The surface this antibody covers is mostly helical, a patch of greasy side chains with long, positively charged ones among them and polar loops along one edge. It belongs to an anti-sigma factor antagonist from Alphaproteobacteria.

The target sequence: MNIAEKTESGVKILMLSGRIDGQTAGELEAATSGLFDREDKLVLDLSGVAFVSSAGLRVILIGAKKMTARKAAYGLCGVRPEVMDVFKMSGFNKILTFYDDLGTALGVLGG

The starting antibody Fv: VH: EVQLVESGGGLVQPGGSLRLSCAASGFTVSSLDMTWVRQAPGKGLEWVSVIDNEGSIYYADSVKGRFTISRHNSKNTLFLQMNSLRAEDTAVYYCARAIIINIMDVWGQGTTVTVSS VL: DIQMTQSPSSLSASVGDRVTITCRASQSIKDFLNWYQQKPGKAPKLLIFAAIFHQTGAPSRFSGSGSGTDFTLTISSLQPEDFATYYCQQDKNPDNVTFGQGTKLEIK

Co-folded model of the target and the binder:
Amino acid sequence: MNIAEKTESGVKILMLSGRIDGQTAGELEAATSGLFDREDKLVLDLSGVAFVSSAGLRVILIGAKKMTARKAAYGLCGVRPEVMDVFKMSGFNKILTFYDDLGTALGVLGG
Amino acid sequence: EVQLVESGGGLVQPGGSLRLSCAASGFTVSSLDMTWVRQAPGKGLEWVSVIDNEGSIYYADSVKGRFTISRHNSKNTLFLQMNSLRAEDTAVYYCARAIIINIMDVWGQGTTVTVSS
Amino acid sequence: DIQMTQSPSSLSASVGDRVTITCRASQSIKDFLNWYQQKPGKAPKLLIFAAIFHQTGAPSRFSGSGSGTDFTLTISSLQPEDFATYYCQQDKNPDNVTFGQGTKLEIK
Repeated sequence: MNIAEKTESGVKILMLSGRIDGQTAGELEAATSGLFDREDKLVLDLSGVAFVSSAGLRVILIGAKKMTARKAAYGLCGVRPEVMDVFKMSGFNKILTFYDDLGTALGVLGG
Repeated sequence: EVQLVESGGGLVQPGGSLRLSCAASGFTVSSLDMTWVRQAPGKGLEWVSVIDNEGSIYYADSVKGRFTISRHNSKNTLFLQMNSLRAEDTAVYYCARAIIINIMDVWGQGTTVTVSS
Repeated sequence: DIQMTQSPSSLSASVGDRVTITCRASQSIKDFLNWYQQKPGKAPKLLIFAAIFHQTGAPSRFSGSGSGTDFTLTISSLQPEDFATYYCQQDKNPDNVTFGQGTKLEIK
């Protein structure tokens, strides 16, 4: 998978593409663990992500716990319908904030 | 509505074999992880096996080499092939859907396996 | 294997009581702990996952806490339908999944 990082309007953004699966979830964990500990505003952009396995969902879930504990803003954007179905079946919509796209997320969080 | 219905339990002698089935409705068995958990009479829960949504398979040490988990996507059905059965395998066997590896959010009613001479 | 030890093994309580059940792991499982409720003759039902998050439909009186090795399930005001056996379960790694021995909650 590819992970690109940028900061825009005071929001840290990870732009993800490809598959988040058992072979790549470790890369996501490595890229995110420090961000979950220090960032006040973080968005994961999943617009390039076609598939998320249970291993990937674990990383995203741990981020939710860490960011909530620090009262930091954390959300996902650009989630494709088939991937969104997995999030909804797991009940993650009660835990995570979803934005339609990155622009919407920056409009809400930026400042 | 999501439902899981197990079948195929019964009485079998030690060394024998059984194949358990778990018919799923309301979701596709390949879209999430699928798990078997067993419970011996009067005892607690014991995890048996999982097949994840990528097809990776894991077993408890107690069943490794004897049990095989599989799924048949066209039948929307999970299977557990149990060979070389022992008295210690006597239990109610539940199939379960997992939303993240082994977070089991939907369970079947269970099917009873008795291994006895 | 990671051993999960629940305390107490059984508990008698009255409707309206605050109940606490603990679960200890033999090594750190970070946040990978789930809580289940099981009534006699029925399949288990997921209440709490990843230590603190409610499963859809779990009553708000159930809460989970903890990280690392020590975890707690609390029922803030016990209801008649809460008399059941409760299991914790770790899933830190996909090939090593263990349940606690169970805590039976009985009516006093």

All structures and outcomes here are computed, with no measurement of binding behind them. Numbering runs sequentially along each chain rather than following an antibody scheme. Antibody residues are marked VH or VL, and unmarked residues belong to the target. Each trial is compared with the current lead, the best design up to that point, which is initially the starting Fv.

We begin in CDR-L2 with VL A51Y/F53Y. The alanine only grazes K65, while the phenylalanine lies against L61, A64, K65 and I95. Together the mutations are expected to hurt, and they are dropped. VL Y51 hydrogen-bonds to K65, but VL Y53 loses A64 and K65, VL F49 and VL A50 leave L61, and the VL G66 backbone loses its hydrogen bond to K65. The added bulk may unseat the loop, though neither tyrosine can be blamed individually.

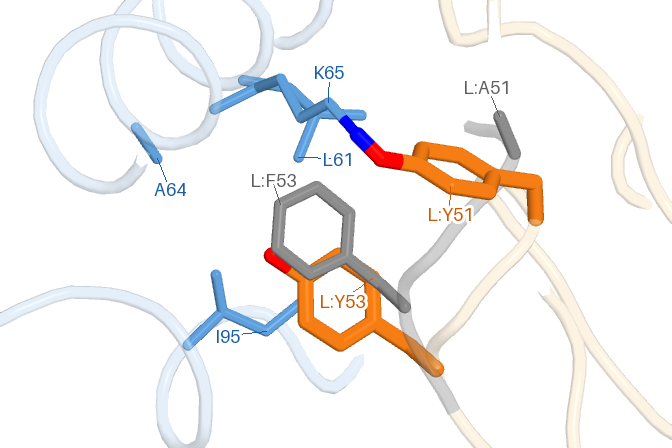
VL A51Y/F53Y beside L61, A64, K65 and I95, with old side chains in gray, new ones in orange and target residues in blue. Each close-up shows one of several predicted models, with close polar atoms joined by dashes; a bond that most other predictions lack is treated as absent in the text.

In CDR-H3, VH I99P/I101G replaces isoleucines that touch S90 and S54, respectively. The pair is expected to help and enters the current lead. The proline keeps S90, the glycine barely reaches S54 and R58, and VH I100 between them gains contact with S90. Proline restricts a backbone and glycine frees it, so the combination may let the loop settle better. This trial cannot divide the credit.

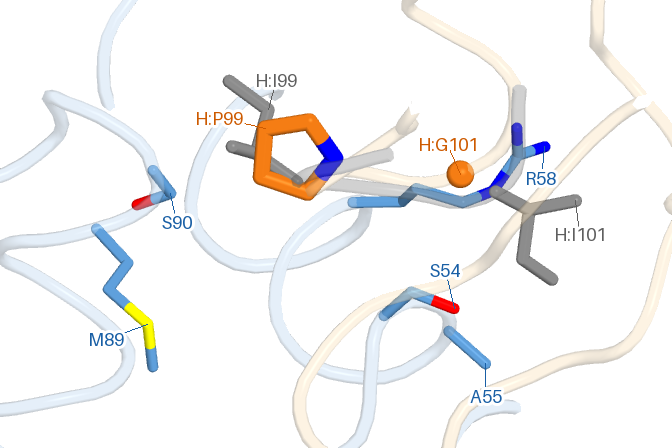
VH I99P/I101G with S54, R58, M89 and S90.

VH S31T adds a methyl group to a CDR-H1 serine that rests against M89. It is expected to make little difference and is not kept. The threonine has no lasting contact with the target, which suggests the serine's contact is worth little.

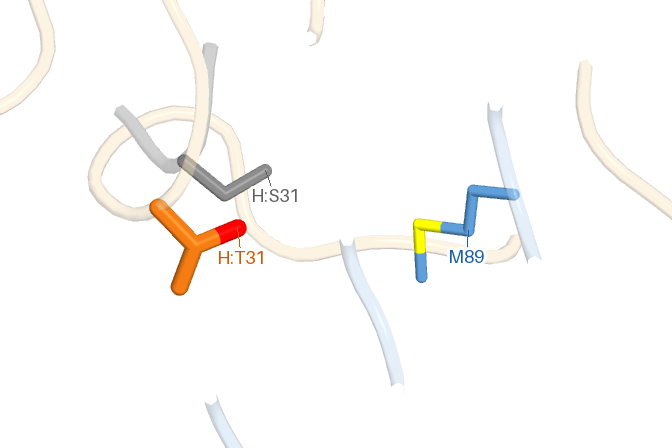
VH S31T next to M89.

VL T56E puts an acid in place of a CDR-L2 threonine that hydrogen-bonds to K94. Predicted binding is about the same, so the threonine stays. The glutamate does form a salt bridge with K94, but the extra cost of pulling water away from a charged group may cancel the gain.

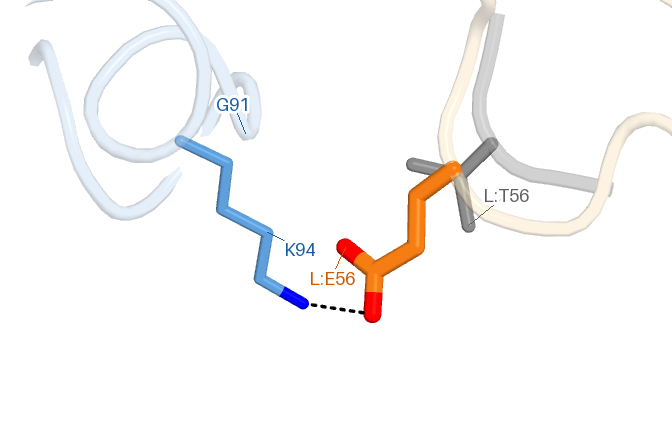
VL T56E with G91 and K94.

The next trial, VL F32V, shrinks a CDR-L1 side chain that lies against R58 and I62. This is expected to help a great deal, and the current lead takes the valine. It touches only I62, and VL D91 loses its salt bridge to R58. Elsewhere, though, the VH G101 backbone gains a hydrogen bond to S54, VL I52 reaches T68 and VL K30 meets E29. The ring may have been propping the antibody away from a closer fit.

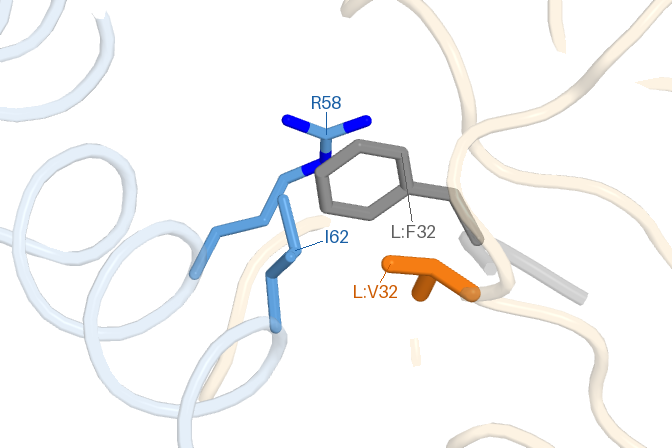
VL F32V beside R58 and I62.

VL A51G removes the methyl group of a CDR-L2 alanine, which now sits against K65. The mutation is expected to hurt and is discarded. Glycine makes no stable target contact, so the likely costs are a small piece of packing against the lysine and a floppier loop.

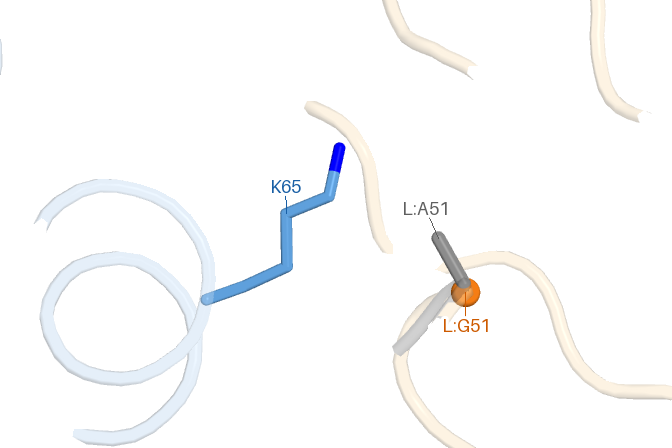
VL A51G next to K65.

With VL T56I, the threonine that hydrogen-bonds to K94 gives way to a nonpolar residue. This one is expected to hurt, and the current lead is unchanged. Isoleucine touches K94 but cannot bond to its amino group. Since glutamate was tolerated, a polar side chain seems to suit this spot better.

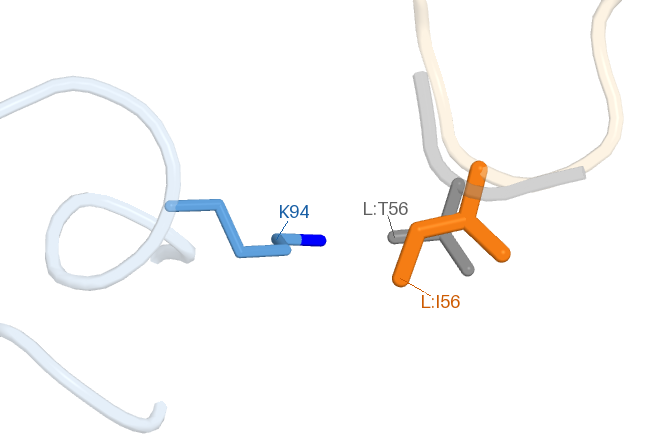
VL T56I next to K94.

VL K30D reverses a charge in CDR-L1. The lysine touches I62 and forms a salt bridge with E29, but it also lies near the positive R58. The reversal is expected to help and is carried forward. Aspartate keeps I62 and pairs with R58, while VL D91 regains its own salt bridge to that arginine. Satisfying R58 apparently outweighs the new repulsion from E29, along with the loss of the VL V32 contact with I62 and the VL K92 backbone bond to R58.

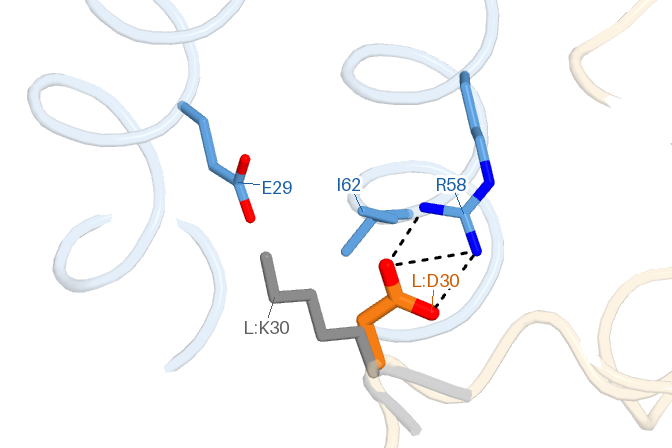
VL K30D among E29, R58 and I62.

Back in CDR-H3, VH I103W enlarges a residue that only brushes L61. It is expected to hurt badly, and the isoleucine remains. Tryptophan does make firm contact with L61, but VH I100 loses S90, the VH G101 bond to S54 breaks, and VL D30 loses its salt bridge to R58. The large ring probably gains its contact by displacing more useful ones.

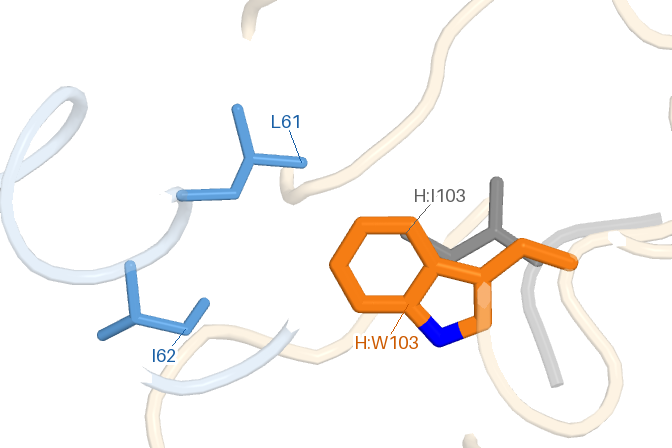
VH I103W with L61 and I62.

VL D30M swaps the aspartate that pairs with R58, touches I62 and sits near E29 for an uncharged chain. Expected to hurt severely, it is set aside. Methionine hardly touches any of those residues, and the VL D91 salt bridge to R58 disappears too. With lysine and methionine both trailing aspartate, the negative charge itself looks valuable here.

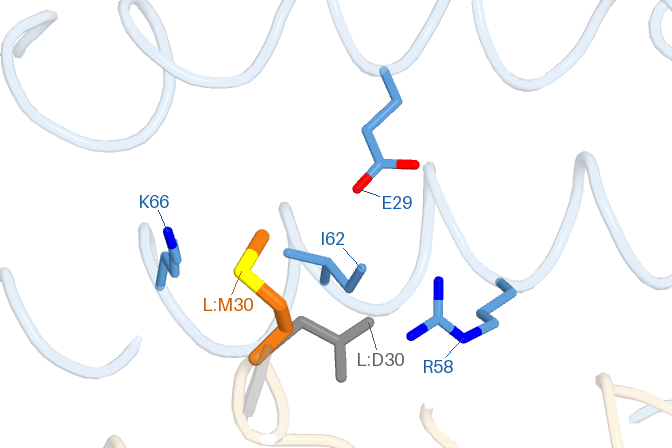
VL D30M with E29, R58, I62 and K66.

VH P99T replaces the CDR-H3 proline that rests on S90. The swap is expected to hurt considerably, so proline is retained. Threonine still touches S90, yet VH G101 loses its backbone bond to S54 and VL V32 loses a contact with R58. Isoleucine also reached S90 from here, so proline's contribution is probably the shape it gives the loop.

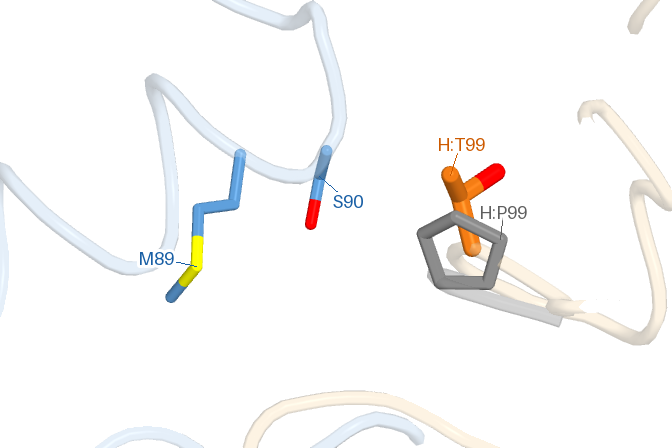
VH P99T beside M89 and S90.

In CDR-H2, VH N53D alters an asparagine that makes only glancing contact with the target's S53 and S54. The mutation is expected to help and joins the current lead. Aspartate settles against both serines and hydrogen-bonds to the backbone of S54, plausibly because a carboxylate is a stronger acceptor for a backbone NH than an amide is. The gain comes even though VH E54 loses F51 and VL T56 loses its bond to K94.

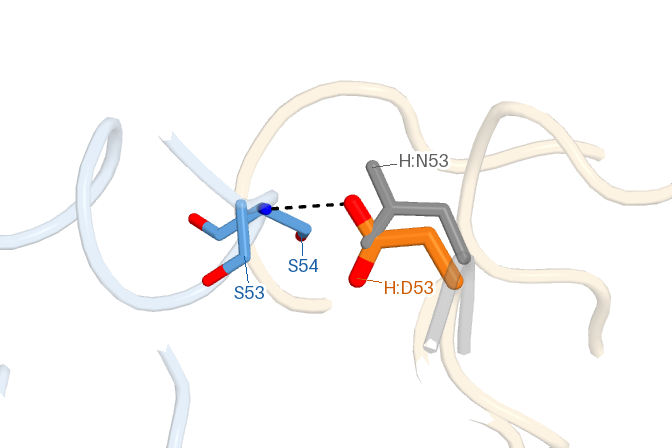
VH N53D with the target's S53 and S54.

VL F53L trades the CDR-L2 ring that now spans L61, A64, K65, T68 and I95 for a smaller hydrophobic group. It is expected to hurt a lot and goes no further. Leucine barely reaches even L61, and the VL G66 bond to K65 and the VL D91 salt bridge to R58 are both lost. Being greasy is apparently not enough, and this patch seems to need phenylalanine's reach and flat face.

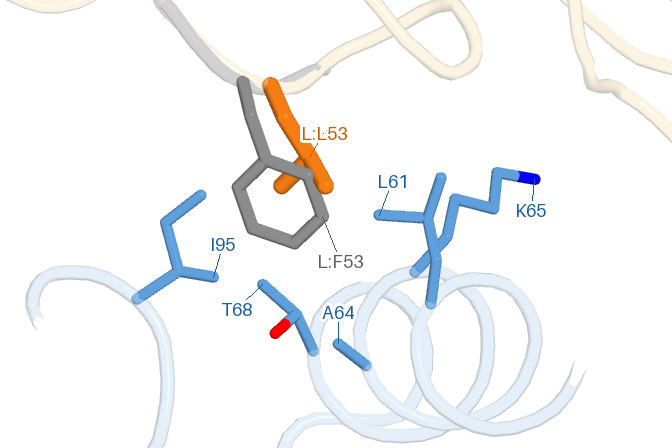
VL F53L with L61, A64, K65, T68 and I95.

VH I100Y changes the CDR-H3 isoleucine nestled among L57, R58, L61, S90 and F92. Tyrosine is expected to hurt, and it is not adopted. It keeps L57, L61 and S90 but loses R58 and F92, and the VH G101 bond to S54 goes as well. New hydrogen bonds from CDR-H2 to S53 and S54 do not make up for this. A compact, branched side chain probably fits this hollow better than a long ring with a polar tip.

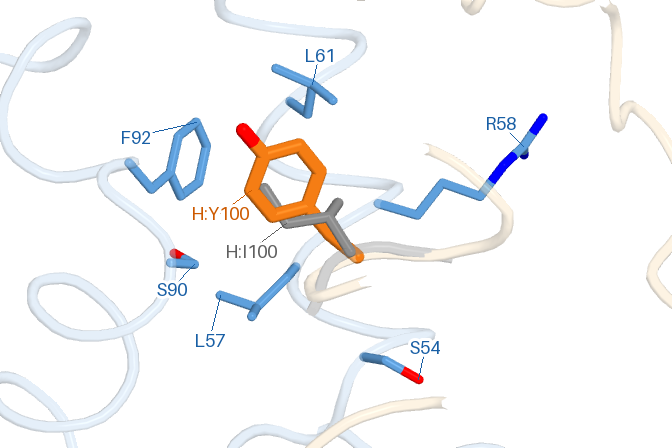
VH I100Y among S54, L57, R58, L61, S90 and F92.

VH S31Y puts an aromatic ring where the CDR-H1 serine touches M89. It is expected to neither help nor hurt appreciably, and the serine stays. Tyrosine touches M89 too and finds no other partner. With threonine also neutral, this position looks tolerant.

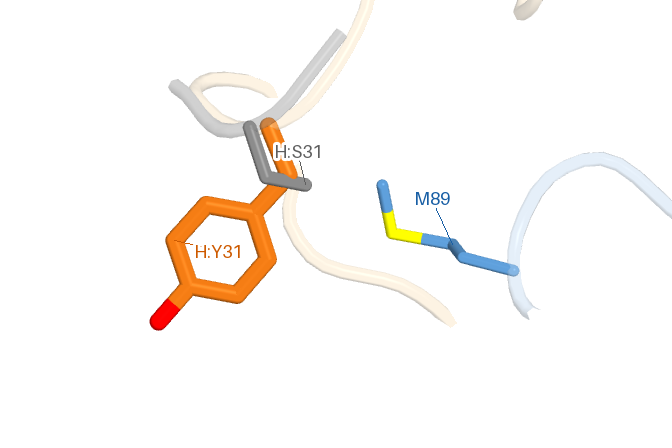
VH S31Y next to M89.

VL F49W enlarges a framework phenylalanine that contacts L61 and I95. The larger ring is expected to hurt substantially and is left out. Tryptophan keeps both partners and adds F92, and VL T56 regains its bond to K94, so the contacts do not explain the result. Strain from fitting the ring is one possibility.

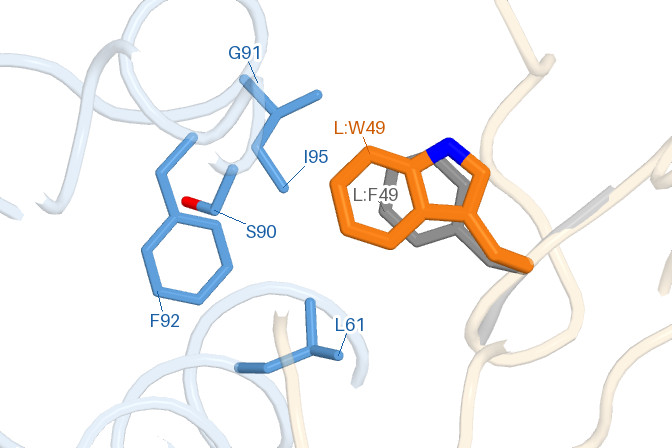
VL F49W with L61, F92 and I95.

VL A50V adds bulk to a CDR-L2 alanine lying against L61 and K65. Valine is expected to hurt, so the current lead keeps alanine. The same partners remain, but contacts shuffle elsewhere: VH I100 loses S90 and VL D30 loses I62, while VH P99 gains F92 and VL V32 moves from R58 to I62. There may be too little room for valine without shifting its neighbors.

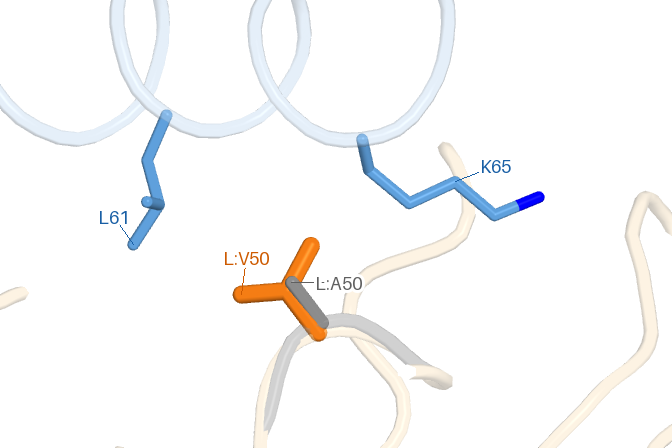
VL A50V beside L61 and K65.

The best design overall is the one that emerged from the VH N53D trial. It carries VH N53D/I99P/I101G and VL K30D/F32V, has a confidently modelled interface, and is predicted to bind far better than the starting Fv.

Its sequence: VH: EVQLVESGGGLVQPGGSLRLSCAASGFTVSSLDMTWVRQAPGKGLEWVSVIDDEGSIYYADSVKGRFTISRHNSKNTLFLQMNSLRAEDTAVYYCARAPIGNIMDVWGQGTTVTVSS VL: DIQMTQSPSSLSASVGDRVTITCRASQSIDDVLNWYQQKPGKAPKLLIFAAIFHQTGAPSRFSGSGSGTDFTLTISSLQPEDFATYYCQQDKNPDNVTFGQGTKLEIK

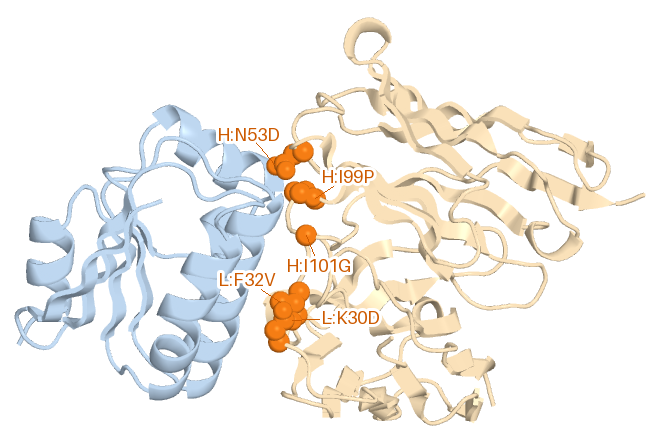
The whole final complex, with the target in pale blue, the antibody in pale orange and side chains that differ from the start as orange spheres.

For this target, the predictions favor closely fitted hydrophobic side chains over L57, L61, F92 and I95. That means a branched isoleucine at VH 100 and phenylalanines at VL 49 and VL 53. Small residues do best alongside them, with alanines at VL 50 and VL 51 against K65 and valine at VL 32 near R58. Proline at VH 99, together with glycine at VH 101, appears to shape CDR-H3 so that its backbone can bond to S54.

Around that core, the predictions favor acids with specific partners. VL D30 and VL D91 pair with R58, and VH D53 accepts a hydrogen bond from the S54 backbone. VL D31 pairs with K65 and VH D33 bonds to S54, although neither was varied. VL 56 appears to prefer a polar side chain, while VH 31 accepts small and large residues alike.

The main thing the predictions argue against is extra bulk where the fit is already close, as with tryptophan at VH 103 or VL 49, tyrosine at VH 100 and valine at VL 50. They also disfavor trimming VL F53 or VL A51, replacing VH P99 with threonine, and giving up the negative charge at VL 30. A new contact is best judged by what happens to the rest of the interface when it forms.